The surface that this minibinder covers on human UPF0696 protein C11orf68 is built from helices and neighbouring loops, where nonpolar patches lie among charged and polar side chains. All structures and outcomes here are computed predictions, and none comes from an experiment.

Target sequence: EDGFTAEHLAAEAMAADMDPWLVFDARTTPATELDAWLAKYPPSQVTRYGDPGSPNSEPVGWIAVYGQGYSPNSGDVQGLQAAWEALQTSGRPITPGTLRQLAITHHVLSGKWLMHLAPGFKLDHAWAGIARAVVEGQLQVAKVSPRAKEGGRQVICVYTDDFTDRLGVLEADSAIRAAGIKCLLTYKPDVYTYLGIYRANRWHLCPTLYESRFQLGGSARGSRVLDRANNVELT

Starting binder, 97 residues: DPEEKEELIEKLIELIRRALERARRLAEEGRVDEAKWLLIKARIIAYIYAEMTGDPELVREVMREAVEILREIAEKTGDPKAEEALKLAEEKLKSVE

Binder helix 1 lies along target F4, H8, A11 and M18. Helix 2 supplies most of the interface, reaching target M14, D17, Q81, E85, Y194 and R202. Each mutant is made from the current lead, initially this starting design, and compared with it.

How do R43L and K92A together affect binding strength?

Result: Predicted binding strength increases. In binder helix 2, L43 keeps the contact with target Q81 but gives up the salt bridge to target E85. In helix 4, A92 rests against target A82, as the lysine does, and binder M63 gains a contact with target E85. The effects of the two mutations cannot be separated, and both enter the current lead.

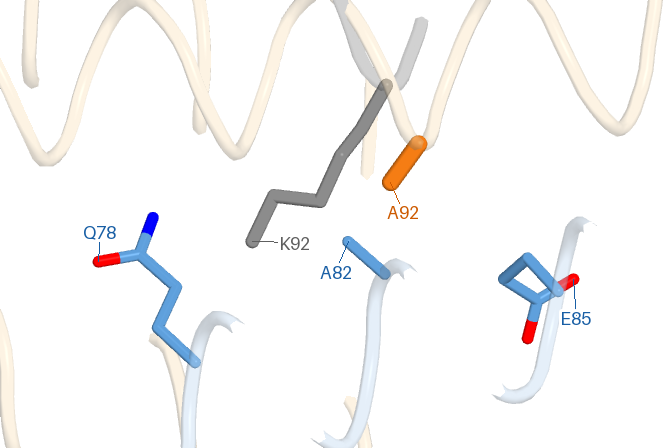
K92A is shown near target Q78, A82 and E85, with the old side chain gray, the new one orange and target residues blue. Only one of the repeated predictions is pictured each time, with dashes for its possible hydrogen bonds; some don't hold up in repeat predictions, and the text doesn't count them.

Do L43R and A92V compromise binding relative to the current lead?

Result: Yes, they are predicted to weaken it. Binder R43 touches target Q81 without recovering its salt bridge, while V92 reaches target E85 as well as A82. Binder M63 loses its contact with target E85. The branched valine may crowd this patch, though it is not tested alone. Neither mutation is kept.

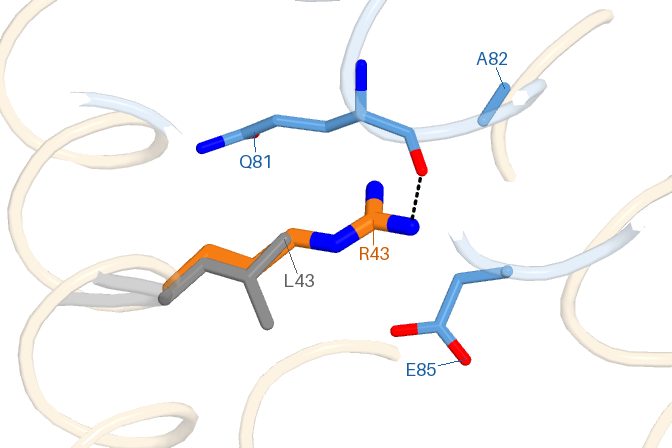
L43R is shown with target Q81, A82 and E85.

Can I order the mutant with A27I and L43R without worrying about losing binding?

Result: Yes, binding is expected to improve. This time binder R43 does form a salt bridge with target E85. Position 27, in binder helix 1, has no lasting target contact as either residue. Since L43R appears in both a loss and a gain, its value may depend on the accompanying mutation. This mutant becomes the current lead.

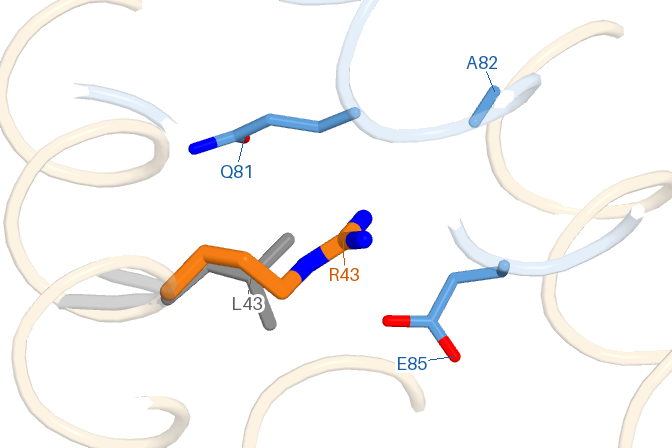
L43R is drawn beside target Q81, A82 and E85.

How does the mutant with I27A and A85R fare against the target?

Result: It fares about equally in the prediction. Binder position 85, in helix 4, hydrogen-bonds to target Q78 through its backbone, which either residue can do. Arginine adds some packing against that glutamine without evident benefit, and binder position 27 stays off the interface. The current lead stands.

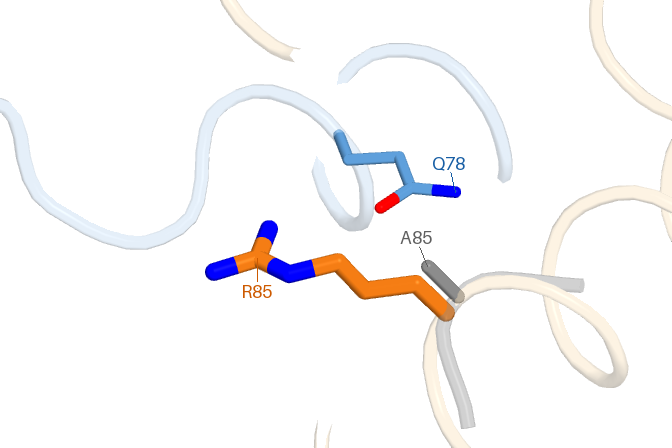
A85R is shown with target Q78.

Does binding drop with I27A and M63L?

Result: No, computed binding holds steady. In binder helix 3, M63 lies against target E85, whereas the shorter leucine only grazes it. Binder R43 gains a hydrogen bond to the backbone of target Q81, which may compensate. Neither mutation is carried forward.

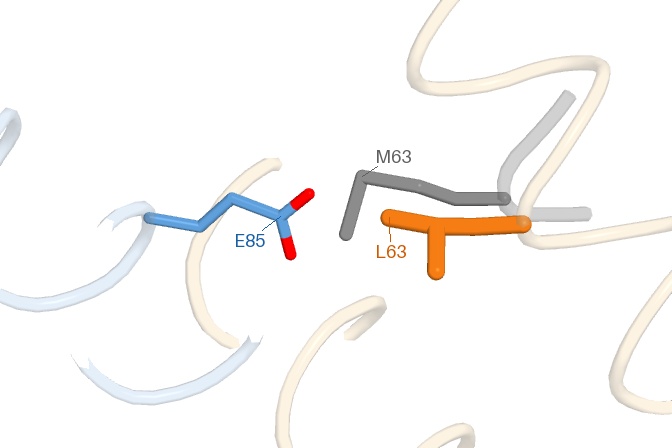
M63L is shown with target E85.

What is the impact of I27A and K36R on binding strength?

Result: Modelled binding strength is essentially unaffected. K36, in binder helix 2, has no settled partner on the target, and arginine keeps its charge while only brushing target Q78. Binder A27 again has no lasting contact with the target. The current lead is unchanged.

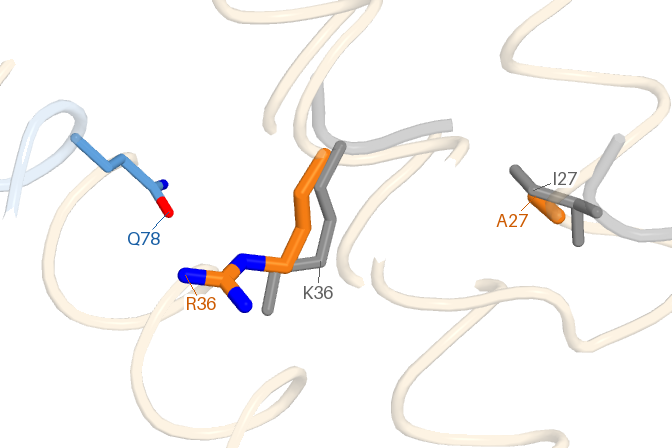
K36R and I27A are shown with target Q78.

Do L26K, I27A, A66T and L88K compromise binding?

Result: No, they bring a slight predicted improvement. In binder helix 4, L88 touches target Q78 and A82; lysine keeps the first contact and trades the second for a salt bridge with target D76. Binder positions 26 and 27 in helix 1 and 66 in helix 3 stay off the interface. Meanwhile, binder W37 shifts from target Y194 to D17 and M18, and binder R43 loses its salt bridge. No single mutation can be credited, and all four pass into the current lead.

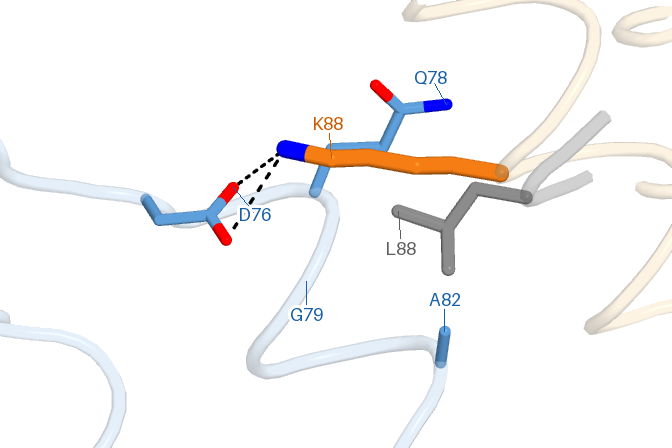
L88K is shown with target D76, Q78, G79 and A82.

Can I make K88I without losing binding?

Result: Yes, binding is expected to hold steady. Isoleucine cannot pair with target D76 but still lies against target Q78, and binder W37 returns to target S74 and Y194. This single mutation suggests that the salt bridge is dispensable, perhaps because water competes for both charges. The current lead keeps K88.

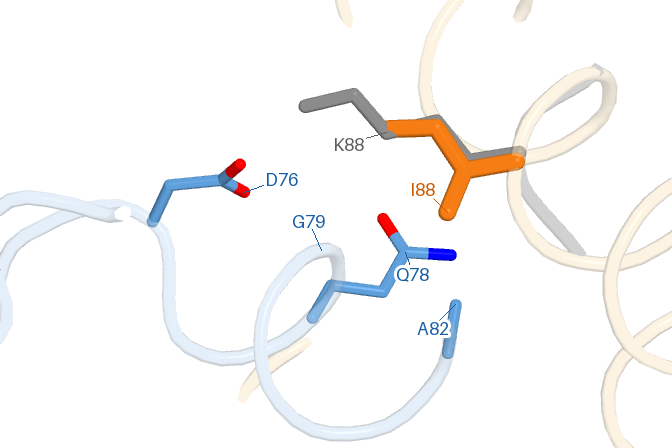
K88I is shown with target D76, Q78, G79 and A82.

How does the mutant with T66S and S95A compare with the current lead?

Result: It is predicted to fare about the same. Binder position 66 is off the interface with either side chain. In helix 4, S95 touches target A86 and alanine does not, so that contact appears to matter little. Both mutations are set aside.

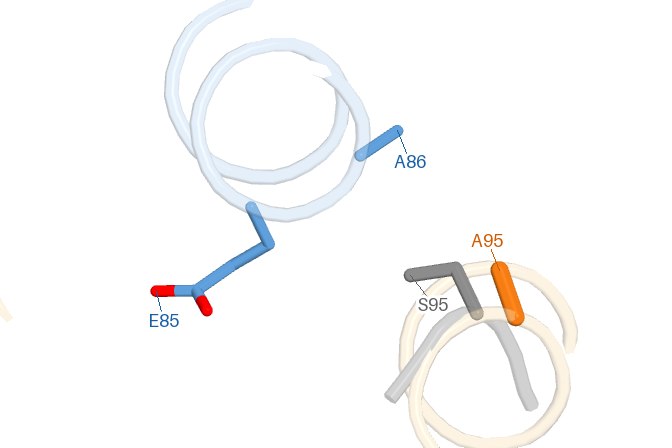
S95A is shown with target E85 and A86.

Does binding to the target drop with K41Y?

Result: No, predicted binding stays level. K41, in binder helix 2, forms a salt bridge with target D17. Tyrosine offers that aspartate a hydrogen bond instead and also lies against target M14 and M18. The added packing plausibly offsets the lost charge pair. K41 stays in the current lead.

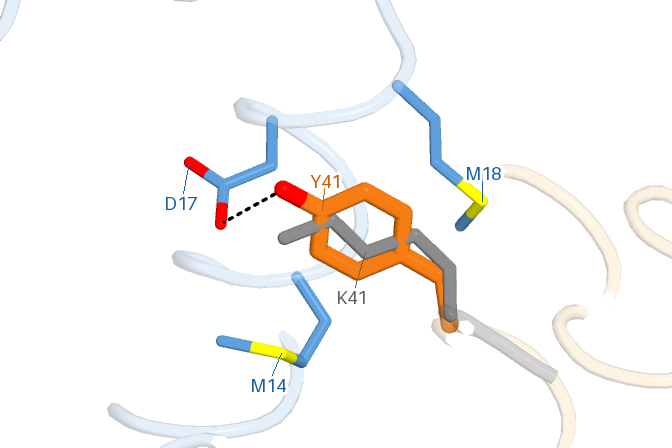
K41Y is shown with target M14, D17 and M18.

What do R31D and T66S do to binding strength?

Result: Computed binding strength is about unchanged. R31D reverses a charge in a binder loop, but neither mutated position has a lasting target contact before or after. Contacts elsewhere shuffle, with binder L15 and R22 meeting target M18 as binder W37 leaves it. The mutant is not adopted.

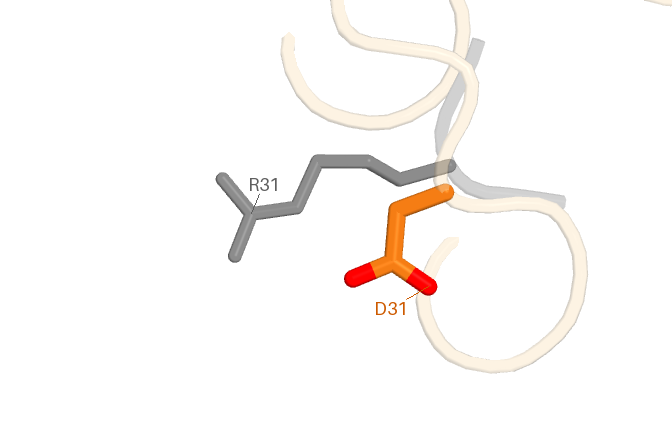
R31D is shown with no target residue close enough to be drawn.

Do K88I and S95A together compromise binding?

Result: No, the mutant roughly matches the current lead in predicted binding. Binder I88 again keeps the contact with target Q78 and loses the salt bridge to target D76. Binder A95 leaves target A86 and only grazes target T89. This supports the idea that neither lost contact is essential. The current lead retains K88 and S95.

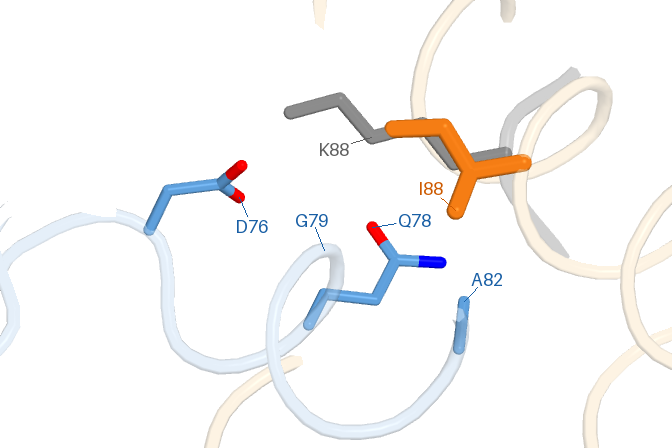
K88I is drawn beside target D76, Q78, G79 and A82.

Can I order the mutant with A50E, M63I and K88I without losing binding?

Result: Yes, binding is expected to improve slightly. In binder helix 2, A50 has no steady target partner, whereas the longer, negatively charged glutamate forms a salt bridge with target R202. Binder I63 keeps the contact with target E85, and binder R43 regains its salt bridge there. Binder I88 still touches target Q78 but gives up target D76. K88I alone is about neutral, so the new charge pair is a plausible contributor, though A50E is not tested separately. All three mutations join the current lead.

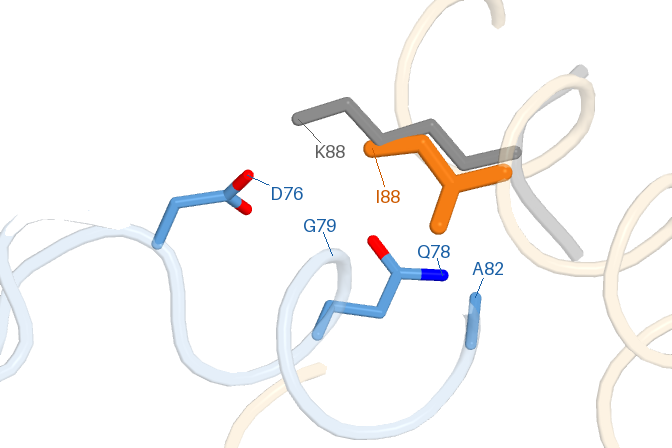
K88I is shown near target D76, Q78, G79 and A82.

How does the K5I mutant fare against the target?

Result: It is predicted to fare about equally. In binder helix 1, K5 lies against target F4, whereas isoleucine finds no lasting partner. Binder M52 also loses target F4, while binder L12 gains target A11 and binder E4 no longer sits near the like charge of target D2. These changes may cancel out. The current lead keeps K5.

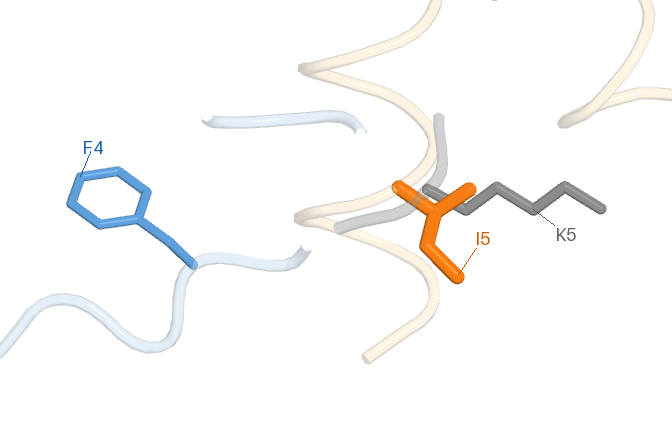
K5I is shown with target F4.

The best design overall is the mutant that adds A50E, M63I and K88I. It differs from the start by L26K, A50E, M63I, A66T, L88I and K92A, and it is predicted to bind far better, with a confidently modelled interface.

Final binder: DPEEKEELIEKLIELIRRALERARRKAEEGRVDEAKWLLIKARIIAYIYEEMTGDPELVREVIRETVEILREIAEKTGDPKAEEALKIAEEALKSVE

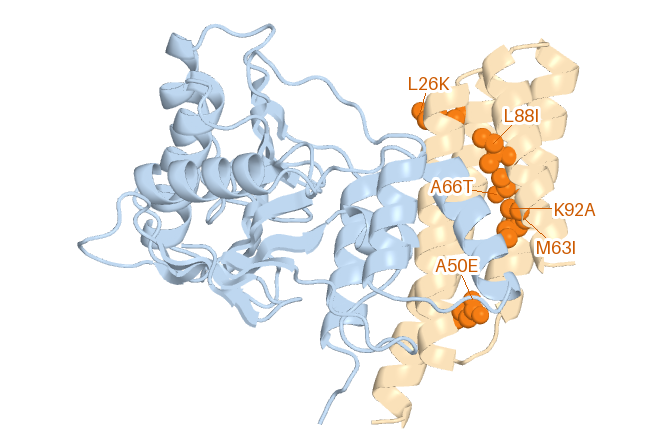
The whole final complex is shown with the target pale blue, the binder pale orange and the side chains that differ from the start as orange spheres.

Against this target, the predictions favor an interface carried by binder helix 2. Its nonpolar and aromatic W37, L38, I40, I44, I45, Y47 and I48 cover target M14, M18, V77, W84, Y194 and Y198, with L8 and L15 of binder helix 1 alongside, although no mutant tests these positions. Complementary charges border this patch: binder K41 pairs with target D17, binder R43 with target E85, and binder E50 and E51 with target R202. Tyrosine serves about as well at binder position 41.

The models also favor a small alanine at binder position 92, facing target A82. Bulk there is the main thing to avoid, since both lysine and valine appear in designs predicted to be weaker, though neither is tested alone. Binder position 63 accepts methionine, leucine or isoleucine, and position 88 accepts lysine or isoleucine against target Q78. The mutations tried at binder positions 5, 31, 36, 85 and 95 offer no evident gain in predicted binding.